Mutating a minibinder against a CBM39 domain-containing protein

The target is a CBM39 domain-containing protein from Endopterygota.

Target sequence: MSGAYKVPNARVQKLCPNGFKVSIPHESGISLFAFHGKLNEKMNGLEAGTWSQDITRSEGGRWTFTNTNTRLKGGDTLYFWTYVLKDGIGYRQDNGIHVF

Starting binder sequence: DLLERIKAKLKEYLKGSGEVGIYYSKLFKRYIVLLDAKNKEAAEEIEKKAEEIIDELAKDEESRKYLKVVVFIDQ

Folding the sequences together gives this model.
């Protein structure tokens, strides 16, 4: 089978009092996790988001983007895409969506 | 501006075979130029060509050193 890495579906967690986290599990060879997201606005292609952030260190076995500022309401929808550098090779996952 | 010229030229080079994006990395203090490739062999060619295009468009500008290319392999 393909030995190619696929970016796993991200875990999205609402934070109290504000904000959210988006994370993926660590695997050997990952050196970067990048998150690009918008609230309540779809993203197309490799569009930069309201948030575009690179993470170079995992913690607790996960690569995590954290926002602590955004006031979330029921029905708010996060649209995002991510990419990972693994063993020097880029992999991306499109069409991320999470309804809070 | 320079970033829009780079994006337009790279899109012209790819002729619809992949996406082009640019975002600013606060961590690296660089603009990250993103391109799709169909496989590893194509990614090597695309990276090389993207670097050449960026070098040509930004060769006389201080901003060249704040640009970095990342190529994705389609799975």
């Amino acid at each position: 089978m393909s030995g190619a890495y696929k970016v796993p579906n991200a875990r999205v967690q609402k934070l109290c009092p504000n904000g959210f986290k988006v994370s993926i599990p660590h695997e050997s060879g990952i050196s970067l996790f990048a998150f690009h997201g918008k609230l309540n606005e779809k993203m197309n292609g490799l569009e930069a988001g309201t948030w575009s952030q690179d993470i170079t260190r995992s913690e607790g076995g996960r690569w995590t983007f954290t926002n602590t500022n955004t006031r979330l309401k029921g029905g708010d929808t996060l649209y995002f895409w991510t990419y990972v550098l693994k063993d020097g090779i880029g992999y991306r996952q499109d069409n991320g969506i999470h309804v809070f | 501006d320079l970033l829009e010229r780079i994006k337009a030229k790279l899109k012209e080079y790819l002729k619809g075979s992949g996406e082009v994006g640019i975002y600013y990395s606060k961590l690296f203090k660089r603009y990250i130029v993103l391109l799709d490739a169909k496989n590893k062999e194509a990614a090597e060619e695309i990276e090389k060509k993207a670097e050449e295009i960026i070098d040509e468009l930004a060769k006389d500008e201080e901003s060249r050193k704040y640009l970095k290319v990342v190529v994705f392999i389609d799975q």

All structures and outcomes described here are computed predictions, and none has been checked by experiment.

1. With I22A and F28I, the binder is predicted to bind far worse than the starting design, which serves as the parent sequence. In the parent, Ile22 on the first strand grazes target Ala48, while the loop residue Phe28 rests against target Leu32, Asp54 and Thr56. Both mutations remove nonpolar bulk, but the variant cannot be placed reliably, so the cause is uncertain.

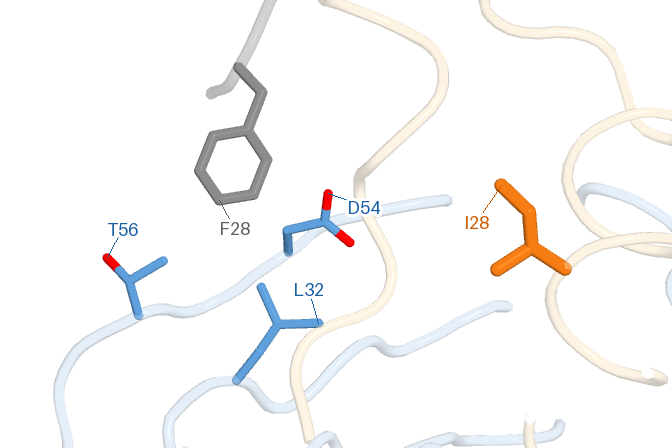
F28I, overlaid on the parent's pose, with the old side chain gray, the new one orange and target Leu32, Asp54 and Thr56 blue. These views use one predicted model apiece and draw its polar contacts as dashes; the text follows the consensus of the predictions, so the two can differ.

2. G21R, L34I and Q75L greatly reduce predicted binding. The parent's Gly21 lies at the edge of target Leu46, and Leu34, on the second strand, meets target Leu46, Trp81 and Tyr83. Binder Gln75 hydrogen-bonds to the backbone of target Tyr5, which a leucine side chain cannot do. No dependable complex emerges to show which change matters.

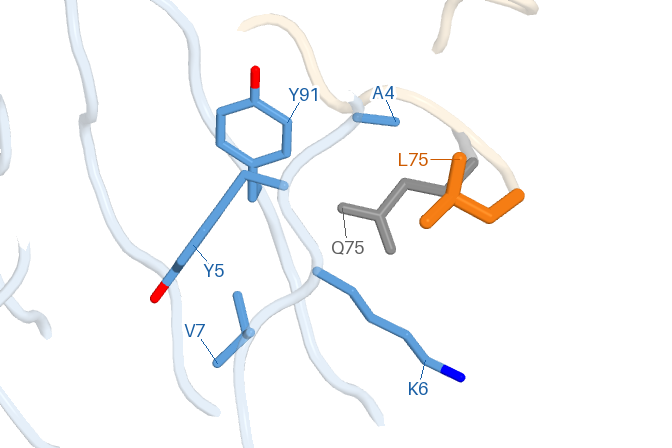
Q75L beside target Tyr5, Lys6, Val7 and Tyr91.

3. After S25R and I73Y, predicted affinity is much lower. In the parent, Ser25 hydrogen-bonds to target Asp54, while Ile73 on the third strand leans on target Ile89 and pairs its backbone with target Gly90. The larger replacements may crowd these sites, although the variant's position is too uncertain to tell.

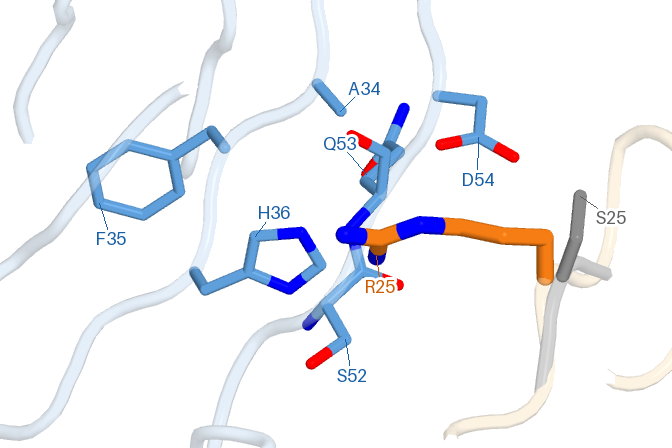
S25R, overlaid on the parent's pose, near target His36, Ser52 and Asp54.

4. Combining L34M with I73Y gives a design far inferior by the score, with no trustworthy binding geometry. Methionine replaces the branched leucine at target Leu46, Trp81 and Tyr83 with a more flexible chain. This step and the previous one cast suspicion on I73Y, but neither isolates it.

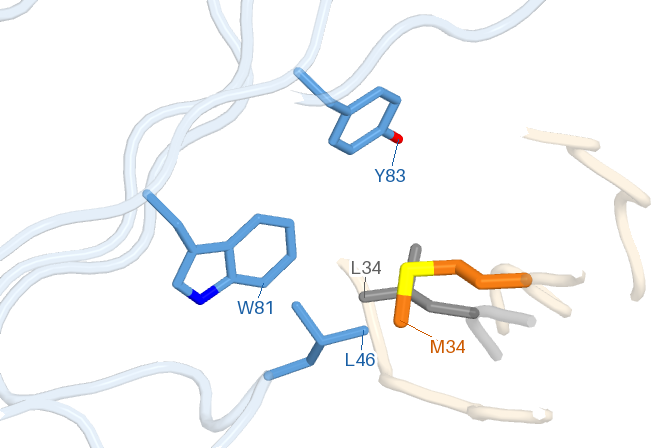
L34M with target Leu46, Trp81 and Tyr83.

5. E19L and F28W reduce predicted binding. On the first strand, Leu19 gives up the glutamate's contacts with target Gly45 and Leu46. Binder Trp28 keeps target Leu32 but loses Asp54 and Thr56, so the larger ring does not buy a broader fit. Other contacts rearrange, including a new backbone bond from binder Val71 to target Gly90.

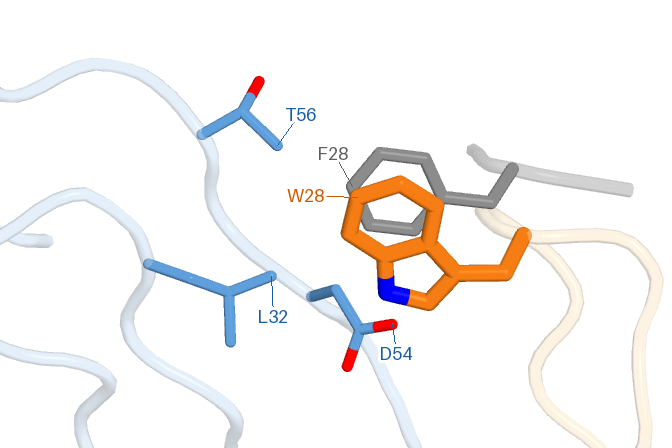
F28W with target Leu32, Asp54 and Thr56.

6. The variant carrying V70A and I73V is predicted to bind worse. Both mutations shorten third-strand side chains, although Val70 has only marginal target contact to lose. Val73 keeps the backbone bond to target Gly90 but no longer reaches Ile89, and binder Tyr23 disengages from target Tyr83. Backbone pairing may need support from side-chain packing here.

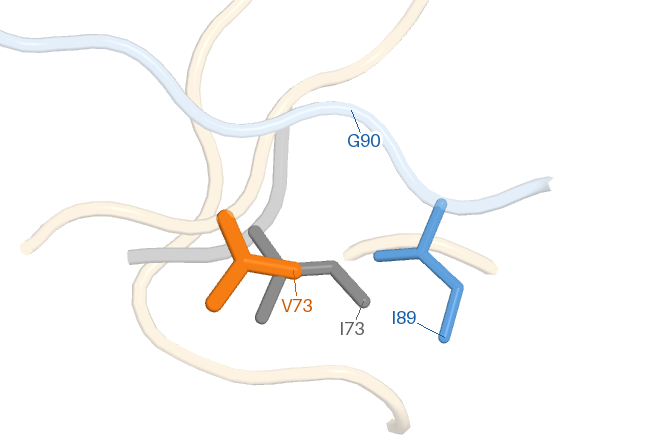
I73V next to target Ile89 and Gly90.

7. L35I with Q75F lowers predicted affinity. Binder position 35 loses only a glancing contact with target Leu46. Phe75 stays against target Lys6 but forfeits the hydrogen bond to Tyr5 and the contact with Tyr91, suggesting that a polar amide suits this site better. A new salt bridge from binder Asp74 to target Arg92 does not make up the difference.

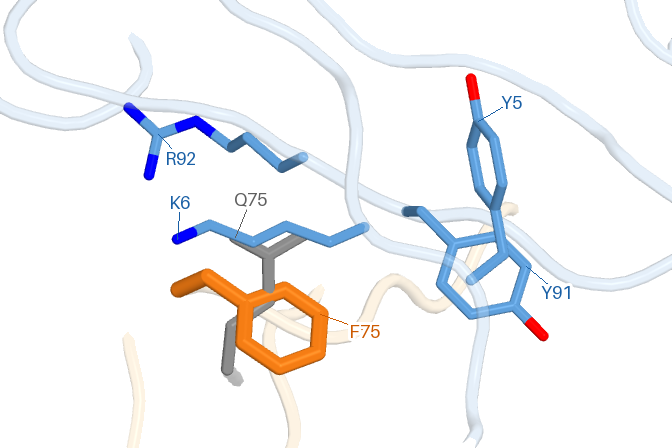
Q75F, with the parent overlaid on the new pose, among target Tyr5, Lys6, Tyr91 and Arg92.

8. Y23E, F28Y and L34M together sharply reduce predicted binding. The parent's Tyr23, on the first strand, sits among target His36, Ser52, Asp54 and Tyr83, hydrogen-bonding to the last two. Glutamate would put negative charge near the target's Asp54. Repulsion is plausible, but with three mutations and no settled pose it remains an inference.

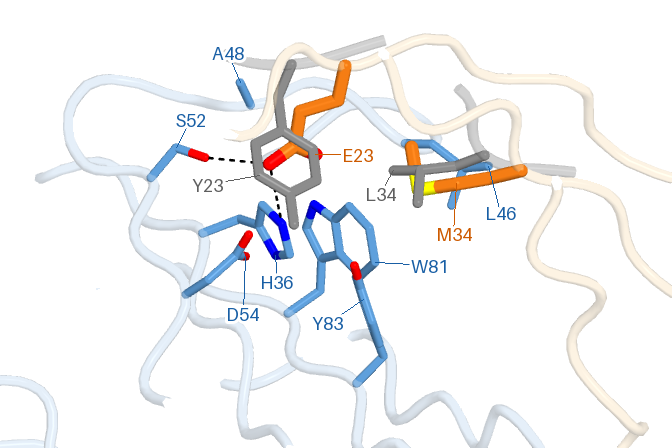
Y23E and L34M with target His36, Leu46, Asp54, Trp81 and Tyr83.

9. With Y23F and V70H, the binder is predicted to bind far worse, and its placement becomes unreliable. Phenylalanine keeps the ring but lacks the hydroxyl that bonds to target Asp54 and Tyr83. That loss may matter, as may putting a polar histidine near target Tyr83 and Leu85. The starting design is still the parent sequence.

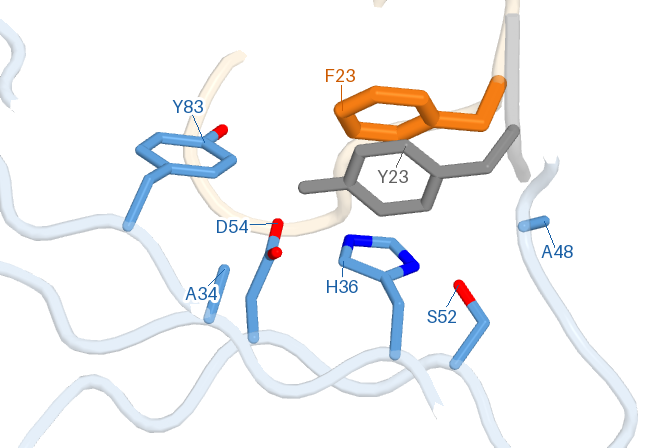
Y23F among target His36, Ser52, Asp54 and Tyr83.

10. A43W and D74N improve predicted binding, and both enter the parent sequence. Ala43, on the second helix, has no lasting target contact, whereas tryptophan reaches target Ile89. Binder position 74 has no steady partner before or after. Binder Val71 gains a backbone bond to target Gly90, while binder Phe72 leaves target Leu46 and Trp81. The new nonpolar contact is a likely contributor, though the mutations are not separated.

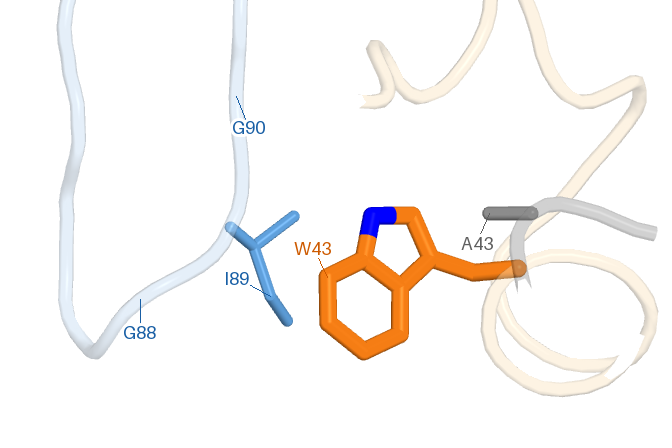
A43W beside target Gly88, Ile89 and Gly90.

11. E19W and L27N give lower predicted affinity than the new parent sequence. Trp19 touches target Gly45 as well as Leu46. In the binder's loop, Asn27 keeps target Thr56 but trades packing against Asp54 for a hydrogen bond to its backbone. Losing that packing, or the bond between binder Val71 and target Gly90, may outweigh the gains.

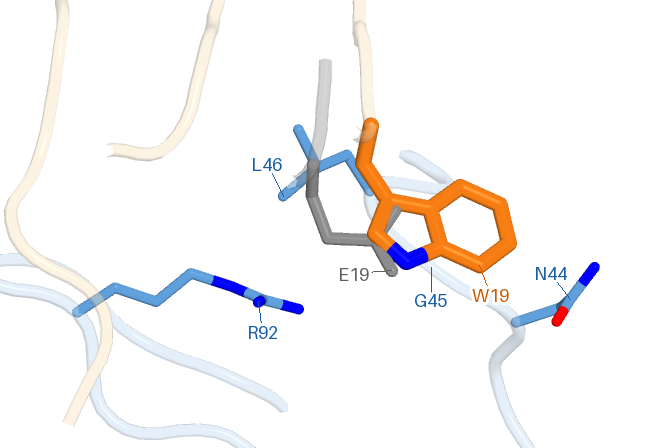
E19W with target Asn44, Gly45, Leu46 and Arg92.

12. The I32V and F72Y variant is far inferior by the score. Binder position 32 only brushes target Tyr83 in either form. On the third strand, Tyr72 gains target Leu46 but loses Tyr83 and Tyr91, and the neighboring Val71 loses its backbone bond. Binder Leu34 and Asp36 also give up contacts. The added hydroxyl may fit poorly here and displace the strand.

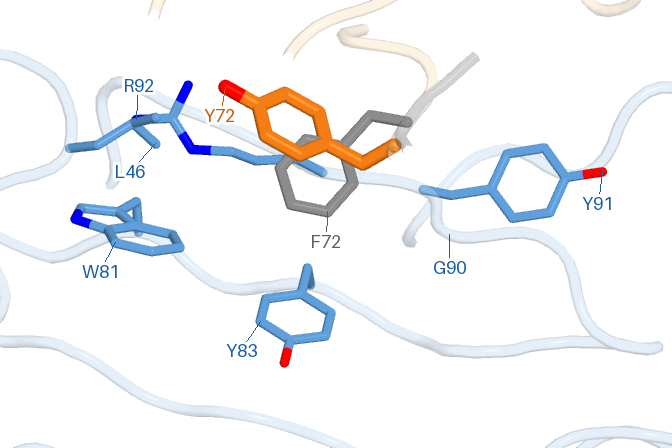
F72Y among target Leu46, Trp81, Tyr83, Gly90, Tyr91 and Arg92.

13. Y23R, V71A and F72L greatly improve predicted binding, and all three are carried forward. Arg23 forms a salt bridge with target Asp54, hydrogen-bonds to His36 and Tyr83, and lies against Ala48. Leu72 meets target Trp81, Tyr83, Gly90 and Arg92, so this position needs no ring. Ala71 loses its backbone bond, but binder Ile73 gains one to target Arg92. Charge complementarity at position 23 is an attractive explanation, although the gain belongs to the set.

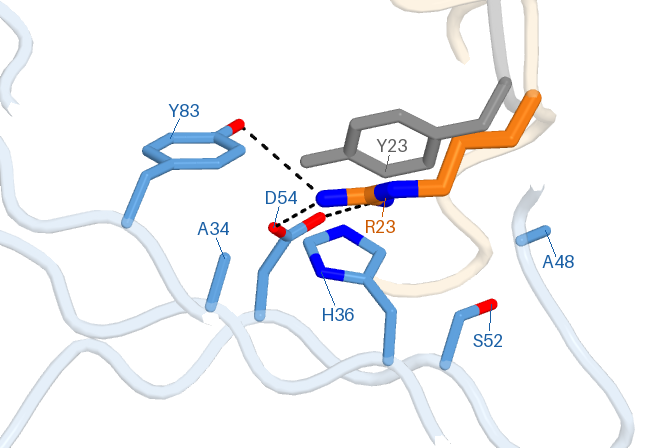
Y23R among target His36, Ala48, Asp54 and Tyr83.

14. L35I, D36E and W43N leave predicted binding essentially unchanged, and the parent sequence is kept. Ile35 remains peripheral. Glu36 preserves the salt bridge to target Arg92 and adds contact with Leu46, while Asn43 scarcely reaches target Ile89. Gains and losses may cancel, or the tryptophan may matter little in this background.

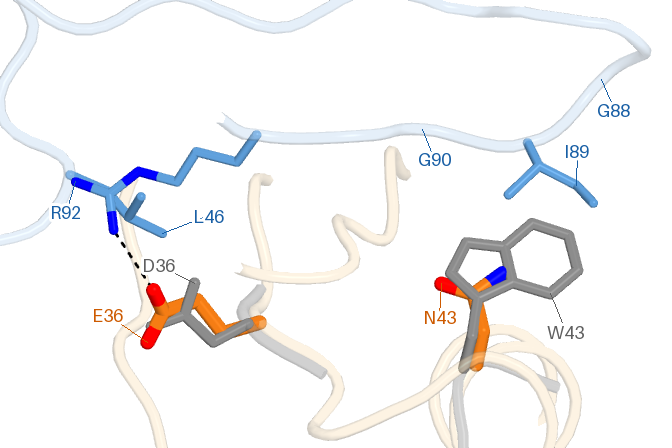
D36E and W43N with target Leu46, Ile89 and Arg92.

15. With D36T and I54V, predicted affinity is higher, and the variant becomes the parent sequence. On the second strand, Thr36 exchanges the salt bridge with target Arg92 for packing against Leu46, which its methyl group may suit. Binder position 54, on the second helix, has no stable target contact either way. The salt bridge appears dispensable, but the contacts do not fully explain the gain.

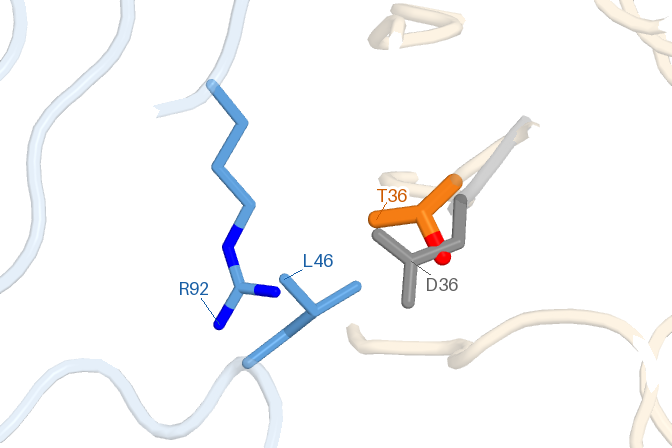
D36T with target Leu46 and Arg92.

16. E19D and L27I leave predicted affinity about the same and are not retained. The shorter Asp19 keeps target Leu46 but loses Gly45, while Ile27 keeps target Thr56 but loses Asp54. These positions seem to tolerate conservative replacement.

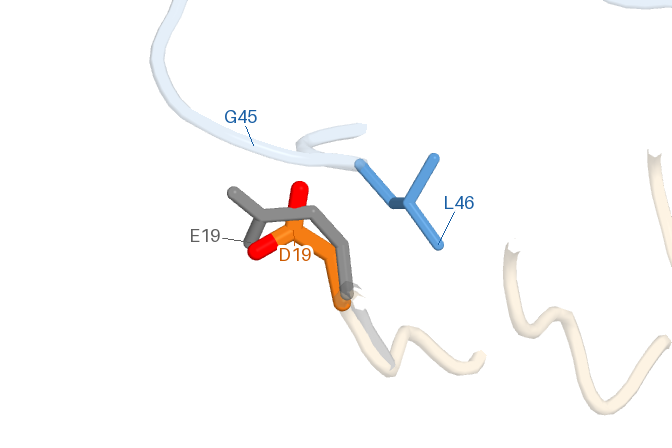
E19D beside target Gly45 and Leu46.

17. F28R with K40V is predicted to bind worse. Arg28 gains a salt bridge to target Asp54 and a hydrogen bond to Tyr83 but leaves Thr56, and binder Arg23 loses its own bond to target Tyr83. Val40 drops a faint contact with target Ile89. The two binder arginines may compete for the same partners, so an extra salt bridge need not help.

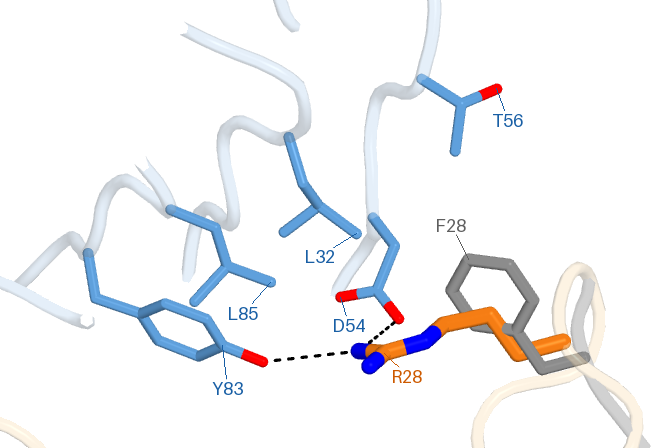
F28R with target Leu32, Asp54, Thr56, Tyr83 and Leu85.

The best design comes from step 15 and carries Y23R, D36T, A43W, I54V, V71A, F72L and D74N. It is predicted to bind far better than the start, with a confidently modelled interface.

Final binder sequence: DLLERIKAKLKEYLKGSGEVGIRYSKLFKRYIVLLTAKNKEAWEEIEKKAEEIVDELAKDEESRKYLKVVALINQ

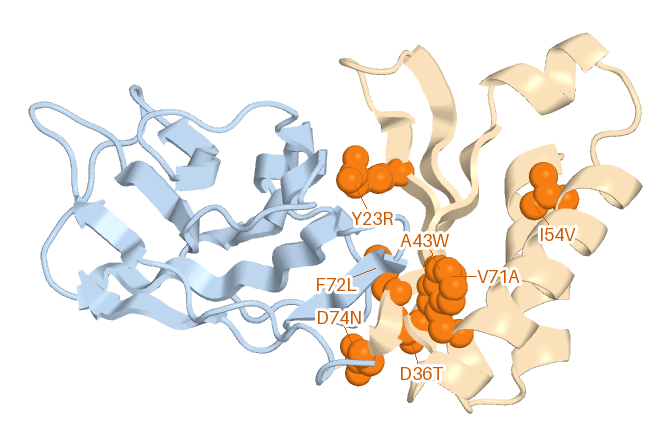
The final complex, with the target pale blue, the binder pale orange and side chains that differ from the start as orange spheres.

The predictions favor a binder that meets target Asp54, His36 and Tyr83 with arginine at position 23, supported by a small hydrogen-bonding Ser25 and nonpolar loop residues at 27 and 28. They favor aliphatic side chains at binder positions 34, 70 and 72 against target Tyr83, threonine at 36 against target Leu46, and Ile73, perhaps helped by Trp43, against target Ile89. The backbone of binder Ile73 pairs with target Gly90 and Arg92, while amide side chains at 74 and 75 bond to target Arg92 and to the backbone of target Tyr5 and Val7, respectively.

The predictions disfavor variants with glutamate or phenylalanine at binder position 23, arginine at 25 or 28, tyrosine at 72 or 73, a shortened side chain at 73, or a nonpolar residue at 75. Because every step combines mutations, these preferences are inferred from combinations and are not established position by position.